Mutations in a nanobody designed against an ArsR family regulator

The target is an ArsR family DNA-binding transcriptional regulator from Rhodobacterales.

Target sequence: MTTRIDTAPEDTETDAVFAALAHTSRRRMLDHVRDTPGITVGALAAKFDTSRITVLNHLSVLTDAGLILSEKDGRTRKLFLNAAPMHAIQRRWIDAYGAYWAEQTLTLKDLAEAAFYSSNKDQTS

Starting nanobody, numbered sequentially along the chain: QVQLVESGGGLVQAGGSLRLSCAASGSDFRIAVFGWYRQAPGKQRELVAAINKYGFTDYADSVKGRFTLSRDNAKNTVYLQMNSLKPEDTAVYYCNVNGDENYWGQGTQVTVSS

Backbone model:
């Protein structure tokens, strides 16, 4: 029996992004960082009804996934959204599906119109 | 599991400085956050400062500008530099790791005399 392990480095990084996004609080943290570039850790933590330790743990997960960048300013750190990992997902999955989705929508529209006209002319009971 | 060893406490005059350390040992690749807490007699334990593995820090308002928390990831050790100490900083200081489980050190006494 032959088992192939086919794990590329970009798949591991993509898994980390999806895992980081699979938490409501982490998504809300990203929204705040997007809306207030340069927000400090303390200011971000103040927006959540969880312990500051929990916020720091979530920030570690987001940073591991490459979704947050920081800039040290004296004794504080300013946080910025890194859009590159999300952009890579968009290019691979959303942009590649754009043409297929548009084509599938036109096909579904055609099928729905055909079914509608058949239902209006032929009583189906 | 993680074992925490605190050191650096002692008696100091107001306006003085102390440096606390907390060394973590054991097999734990999920030490995400170190925290320093303090508890004065008759008071609840309060967070003083915390730092994650990327050096992101948060400080209690009462110590901002006077205390600096730093982390040496290679040694799994954090350092709390306490400057301009005041008598109200007198407390037992506890190190904590908030990764998979909360762990507390034994505590180290800091006494600031006027």
């Amino acid at each position: 029996m032959t088992t192939r392990i086919d794990t590329a480095p970009e798949d591991t990084e993509t898994d980390a992004v999806f895992a980081a996004l699979a938490h409501t609080s982490r998504r809300r943290m990203l929204d705040h960082v997007r809306d207030t570039p340069g927000i400090t850790v303390g200011a971000l933590a103040a927006k959540f009804d969880t312990s500051r330790i929990t916020v720091l743990n979530h920030l570690s997960v987001l940073t591991d996934a490459g979704l947050i960048l920081s800039e040290k300013d004296g004794r504080t750190r300013k946080l910025f959204l890194n859009a590159a990992p999300m952009h890579a997902i968009q290019r691979r999955w959303i942009d590649a599906y754009g043409a297929y989705w548009a084509e599938q929508t036109l096909t579904l529209k055609d099928l729905a119109e055909a079914a509608f006209y058949s239902s209006n002319k032929d009583q189906t009971s | 599991q993680v074992q925490l060893v605190e050191s650096g406490g002692g008696l100091v005059q107001a306006g003085g400085s102390l440096r606390l350390s907390c060394a973590a040992s054991g097999s734990d690749f999920r030490i995400a956050v170190f925290g320093w807490y303090r508890q004065a007699p008759g008071k609840q334990r309060e967070l003083v400062a915390a730092i994650n593995k990327y050096g992101f820090t948060d400080y209690a308002d009462s110590v901002k500008g006077r205390f600096t928390l730093s982390r040496d990831n290679a040694k799994n050790t954090v350092y709390l530099q306490m400057n301009s100490l005041k008598p109200e900083d007198t407390a037992v200081y506890y190190c904590n790791v908030n990764g998979d489980e909360n762990y507390w050190g034994q505590g180290t006494q800091v006494t600031v005399s006027s």

All structures and binding outcomes here are computational predictions, not measurements.

1. The first candidate carries N52M in CDR2. Binder N52 rests against target L56 and hydrogen bonds to its backbone and to target S60. Predicted binding is much weaker, and the nanobody cannot be placed reliably on the target. Methionine probably fits poorly because it is longer and cannot replace those bonds.

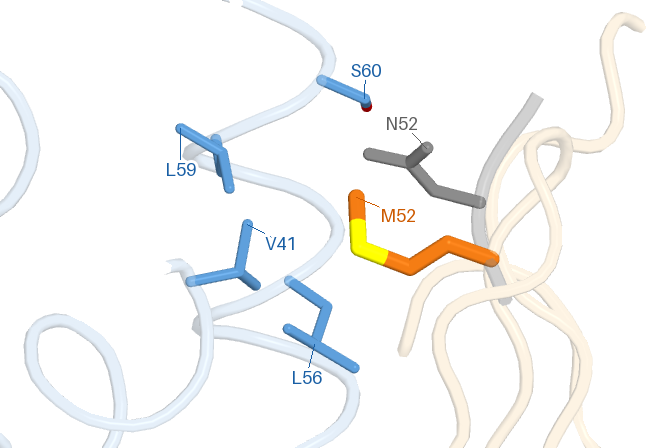
N52M is shown with the old side chain gray, the new one orange, and target V41, L56, L59 and S60 blue. Throughout, dashed lines are the polar contacts of just the one model drawn; some don't hold up in repeat predictions, and the text doesn't count them.

2. G55E replaces a CDR2 glycine that only grazes target R77. The mutation is predicted to strengthen binding, and this candidate becomes the parent sequence. E55 forms a salt bridge and a backbone hydrogen bond with R77, so charge pairing is the likely benefit.

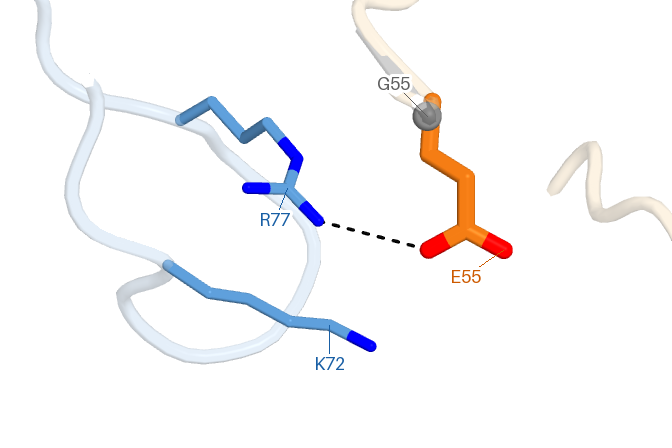
G55E is shown beside target K72 and R77.

3. T57H in CDR2 is paired with G99N in CDR3. T57 lightly contacts target V41 and R75, and G99 brushes target I53. Predicted binding is weaker. H57 hydrogen bonds to the target R75 backbone, N99 has no lasting partner, and binder N98 gains contacts with target I53 and N57. These contacts do not explain the decline.

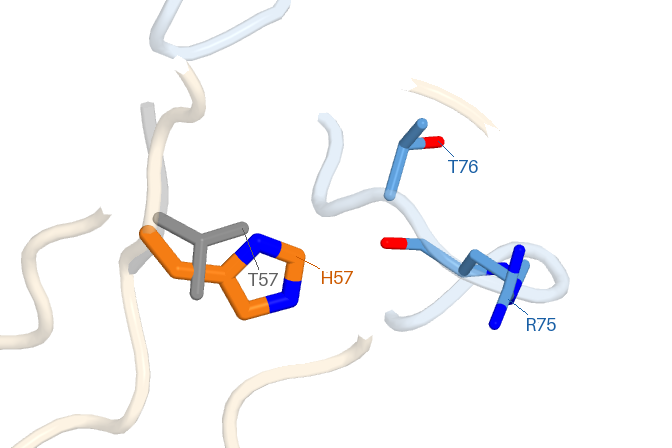
T57H is shown with target R75 and T76.

4. This candidate combines V33T in CDR1 with Y54A in CDR2. V33 sits against target I53, L56 and N57, while Y54 lies along target S60, T63 and D64, hydrogen bonding to D64. The pair is predicted to destabilize the complex greatly. T33 keeps the nonpolar contacts and hydrogen bonds to N57, but A54 hardly reaches the target. Loss of the ring is a plausible cause, though the mutations are not separated.

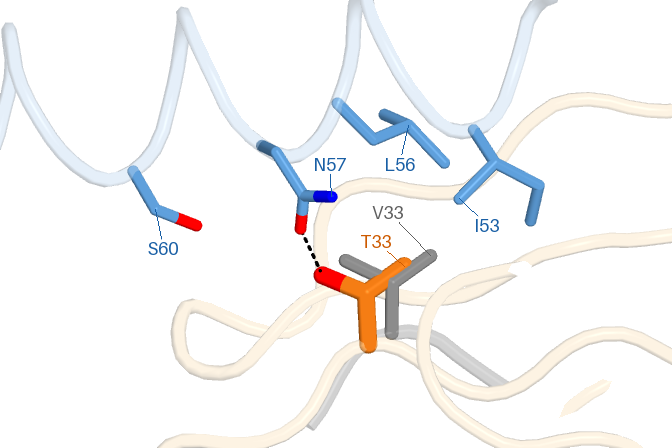
V33T is shown with target I53, L56, N57 and S60.

5. E55T and F56D alter adjacent CDR2 residues. E55 pairs with target R77, and F56 covers target V41, L59, S70, R77 and L79. Predicted binding is much weaker. T55 hydrogen bonds to R77, while D56 forms a salt bridge with R77 and a hydrogen bond with S70 but loses both leucines. The new polar bonds probably cannot repay the loss of hydrophobic packing and of the E55 salt bridge.

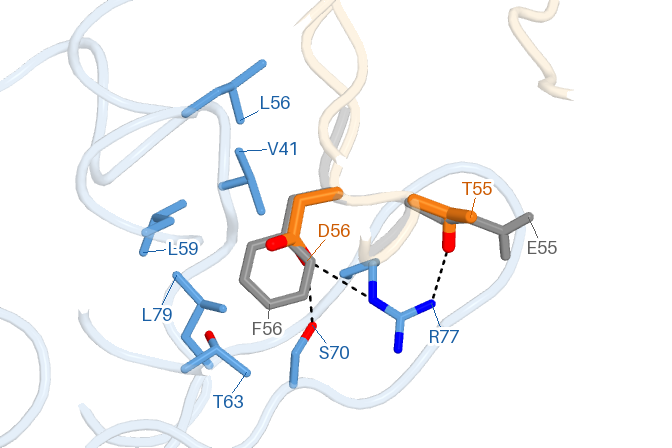
F56D and E55T appear with target V41, L59, S70, R77 and L79.

6. V33S shortens the residue lying against target I53, L56 and N57, and A50M enlarges a CDR2 residue that skims target I53 and L56. Together they are predicted to weaken binding sharply. M50 meets I53 and L56, but S33 keeps only a faint contact with N57, and binder N52 no longer rests on L56. Bulk at position 50 may disturb the loop without replacing what valine supplies.

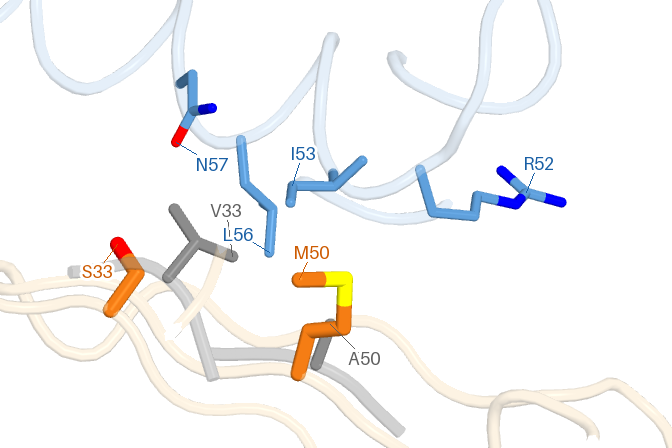
V33S and A50M appear with target R52, I53, L56 and N57.

7. F56Y and D58L both lie in CDR2. F56 occupies the patch around target V41, L59 and L79, and D58 forms a salt bridge with target R52. Predicted binding is stronger, and both mutations enter the parent sequence. Y56 keeps the ring's contacts and adds a hydrogen bond to target T63, while L58 nestles among target V41, A45, R52 and L56. The added bond and wider nonpolar contact together appear to outweigh the lost salt bridge.

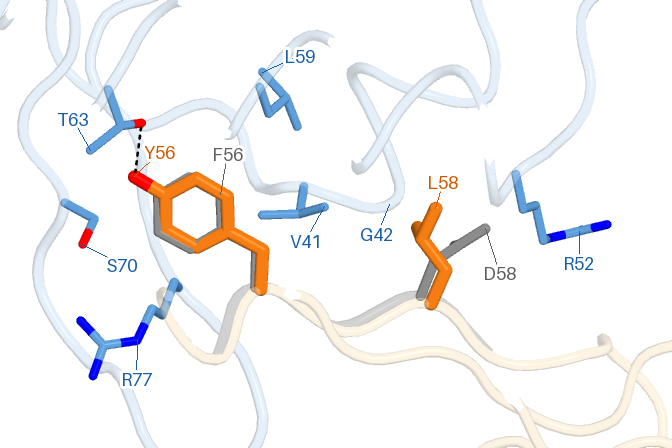
F56Y and D58L are shown with target V41, R52, L59 and T63.

8. A32N and V33I modify CDR1, where A32 has no consistent partner and V33 contacts target I53, L56 and N57. This candidate is predicted to stabilize the complex and becomes the parent sequence. N32 hydrogen bonds to target N57 and S60, and I33 keeps valine's partners. The gain could come from the new bonds, a fuller hydrophobic fit, or both.

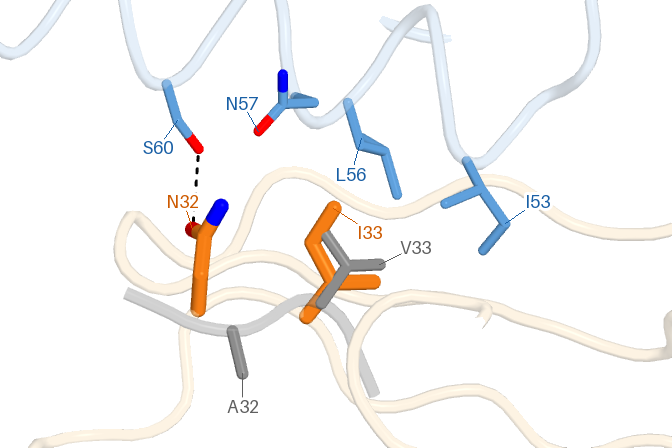
V33I and A32N are shown with target I53, L56, N57 and S60.

9. T57M replaces a threonine that now hydrogen bonds to the target R75 backbone. Predicted binding is essentially unchanged, and the parent sequence is kept. M57 loses the bond and only brushes target V41, L56 and R75, suggesting that this bond contributes little.

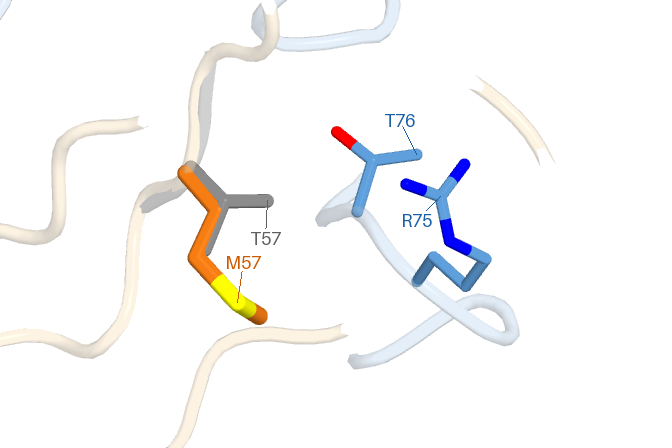
T57M appears beside target R75 and T76.

10. Y54S and Y56K replace two CDR2 tyrosines. Y54 lies along target S60, T63 and D64, and Y56 spans target V41, L59, T63, S70, R77 and L79. Predicted binding is far weaker, and no dependable bound arrangement emerges. Removing both rings while bringing a positive charge near target R77 probably undermines the center of the interface.

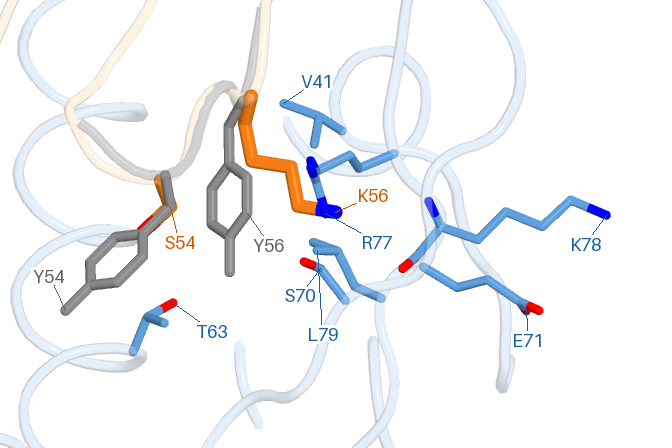
Y56K and Y54S are overlaid on the parent's pose, with target V41, T63, S70, R77 and L79.

11. Y54F removes the hydroxyl from the tyrosine bonded to target D64, and Y59H changes a CDR2 residue whose backbone bonds to target R52. Predicted binding stays about the same, so neither is carried forward. F54 still lies along target S60, T63 and D64, and H59 keeps the backbone bond. Binder L47 and N98 gain contact with target I53, and binder D61 pairs with R52. The ring at 54 seems more important than its hydroxyl, although these gains could mask a loss.

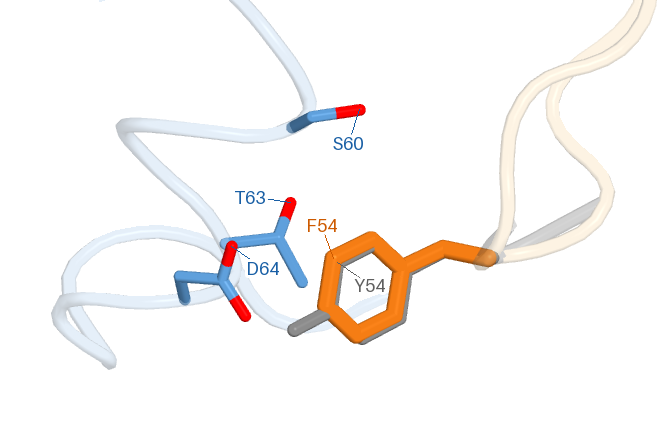
Y54F is shown with target S60, T63 and D64.

12. Y54L alone replaces the ring lying on target S60, T63 and D64 with a branched side chain. It is predicted to weaken binding greatly. L54 reaches S60 and T63 but not D64, binder N32 loses its bond to S60, and binder N52 loses its packing against target L56. Hydrophobicity alone appears insufficient, and a flat ring may also help seat the neighboring residues.

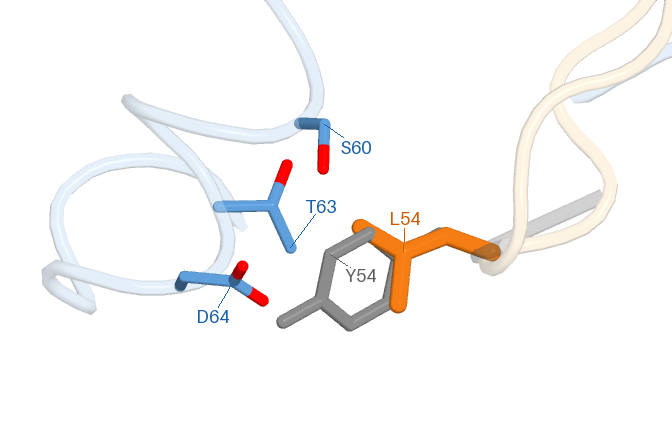
Y54L is shown with target S60, T63 and D64.

13. Y56Q is combined with T57V. Y56 covers the patch around target V41 and bonds to target T63, while T57 bonds to the target R75 backbone. The predicted stability of the complex is similar, and the parent sequence stands. Q56 retains only the V41 contact and the T63 bond, V57 leans on target T76, and binder E55 regains a backbone bond to target R77. These interactions may offset the missing ring.

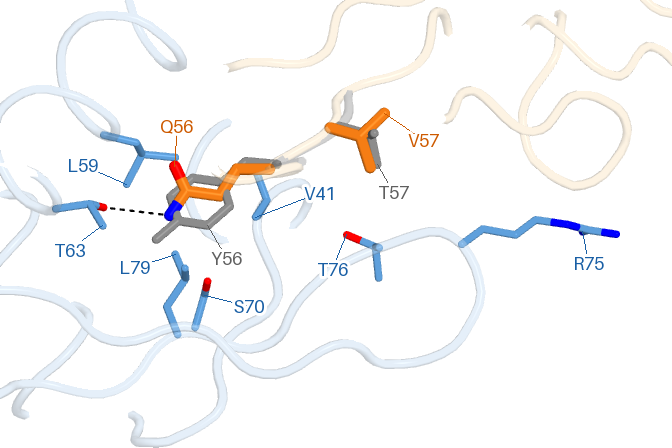
Y56Q and T57V appear with target V41, T63, R75 and T76.

14. Y54N changes the residue on target S60, T63 and D64, and L58K changes the one among target V41, A45, R52, V55 and L56. The pair is predicted to destabilize the complex severely, leaving the nanobody's position uncertain. Ring loss and a lysine in a largely nonpolar site beside R52 are both plausible causes.

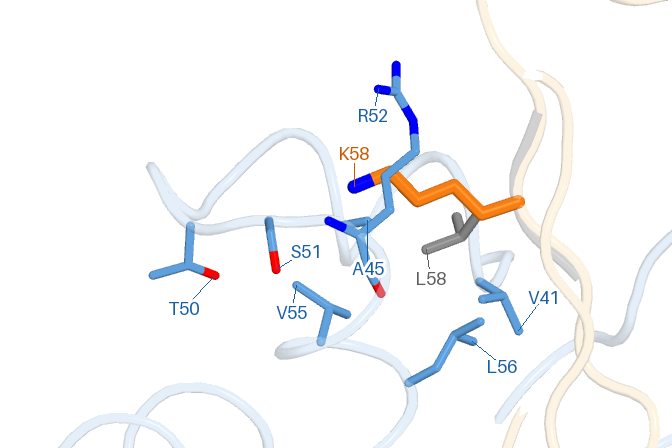
L58K is overlaid on the parent's pose, with target V41, A45, R52, V55 and L56.

15. Y56T shortens the residue that spans target V41, L59, T63, S70, R77 and L79. Predicted binding is much weaker. T56 contacts only target V41 and L56, and binder N52 no longer rests on L56, although binder E55 regains its backbone bond to R77. Threonine seems too short either to cover the patch as a ring does or to bond to T63 as glutamine does.

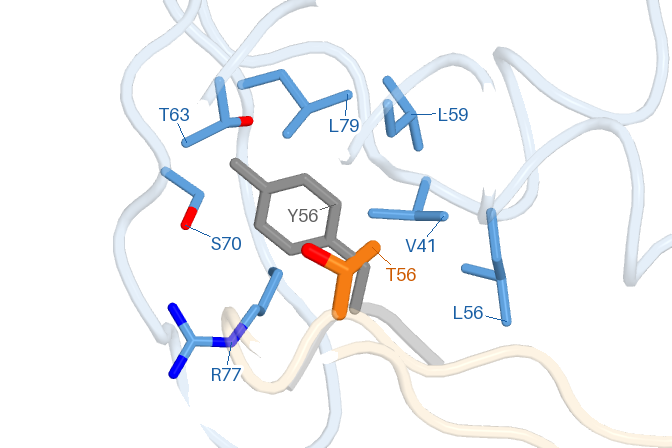
Y56T is shown with target V41, L56, L59, T63 and L79.

16. N32M and Y54F alter residues that form hydrogen bonds, N32 with target N57 and S60, and Y54 with target D64. They are predicted to weaken binding. M32 finds no stable contact, while F54 keeps its packing and makes a backbone bond to target R77. Because candidate 11 tolerates Y54F, loss of the N32 bonds is the likelier cause, though neither mutation is tested alone.

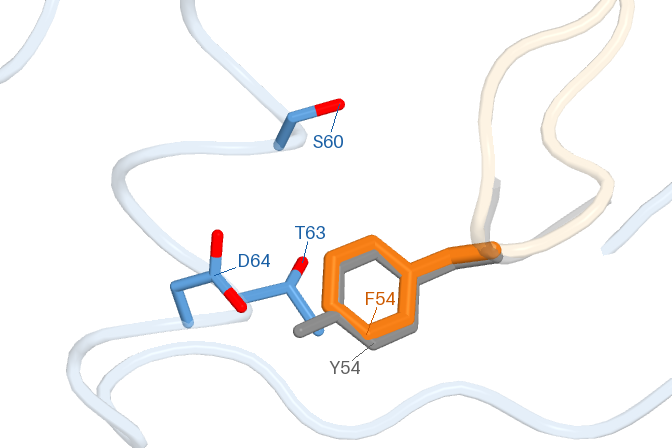
Y54F appears beside target S60, T63 and D64.

17. K53R changes the CDR2 lysine paired with target D64, and Y56I replaces the ring that covers the target V41 patch and bonds to target T63. Predicted binding is weaker. R53 preserves the salt bridge. I56 covers much of the patch but misses target T63 and L79, and binder N52 loses its packing against target L56. These losses may account for the decline, though an effect of arginine cannot be excluded.

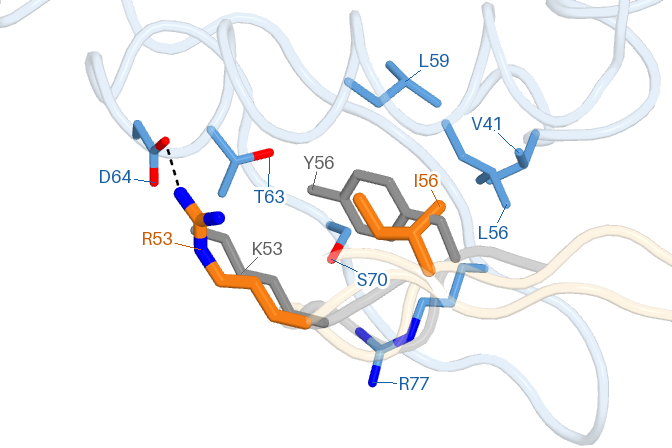
Y56I and K53R appear with target V41, L59, T63, D64 and R77.

18. N52L is paired with Y54H. N52 bonds to target S60 and the target L56 backbone, and Y54 lies along target S60, T63 and D64. Predicted binding is far weaker, with no well-defined complex. Leucine, like methionine in candidate 1, cannot make the asparagine's hydrogen bonds, and the smaller, more polar histidine may add to the loss.

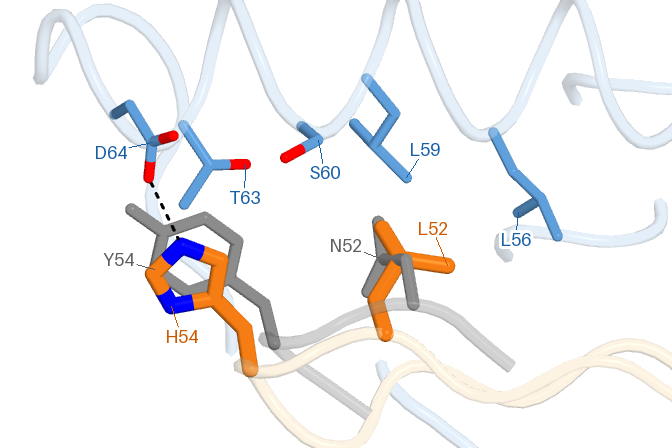
Y54H and N52L are shown with target L56, L59, S60, T63 and D64.

Candidate 8 is the best design overall. It carries A32N, V33I, G55E, F56Y and D58L, its interface is modelled with confidence, and its predicted binding is much stronger than that of the starting nanobody.

Final sequence: QVQLVESGGGLVQAGGSLRLSCAASGSDFRINIFGWYRQAPGKQRELVAAINKYEYTLYADSVKGRFTLSRDNAKNTVYLQMNSLKPEDTAVYYCNVNGDENYWGQGTQVTVSS

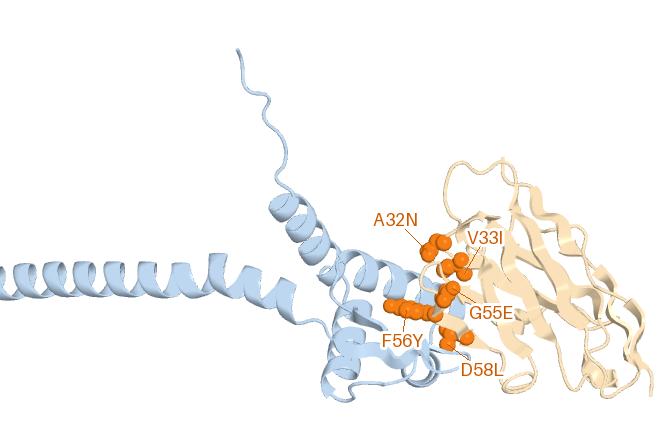
The whole final complex is shown with the target pale blue, the binder pale orange, and side chains that differ from the start as orange spheres.

The predictions favor a binder whose CDR2, supported by CDR1, covers the target's helical face from R52 to D64 and the nearby strand residues S70, R77 and L79. At its center they favor asparagine at binder position 52, tyrosine or phenylalanine at 54, and tyrosine at 56, which combines broad packing with a hydrogen bond to target T63. Glutamine at 56 keeps that bond and is tolerated alongside T57V.

Around this center, the favored design places hydrophobic I33 against target I53 and L56, hydrophobic L58 against target V41 and A45, and polar N32 within bonding reach of target N57 and S60, although these preferences come from paired mutations. Complementary charges complete the interface, with binder E55 facing target R77 and binder K53 facing target D64. Binder positions 57 and 59 accept some substitutions without predicted gain.

The predictions argue most directly against methionine at binder position 52, leucine at 54 and threonine at 56. Paired mutations also caution against small side chains at 54, small polar ones at 33, methionine at 32 or 50, a charge at 56 and lysine at 58. New polar contacts are not expected to help reliably when they come at the cost of the aromatic packing.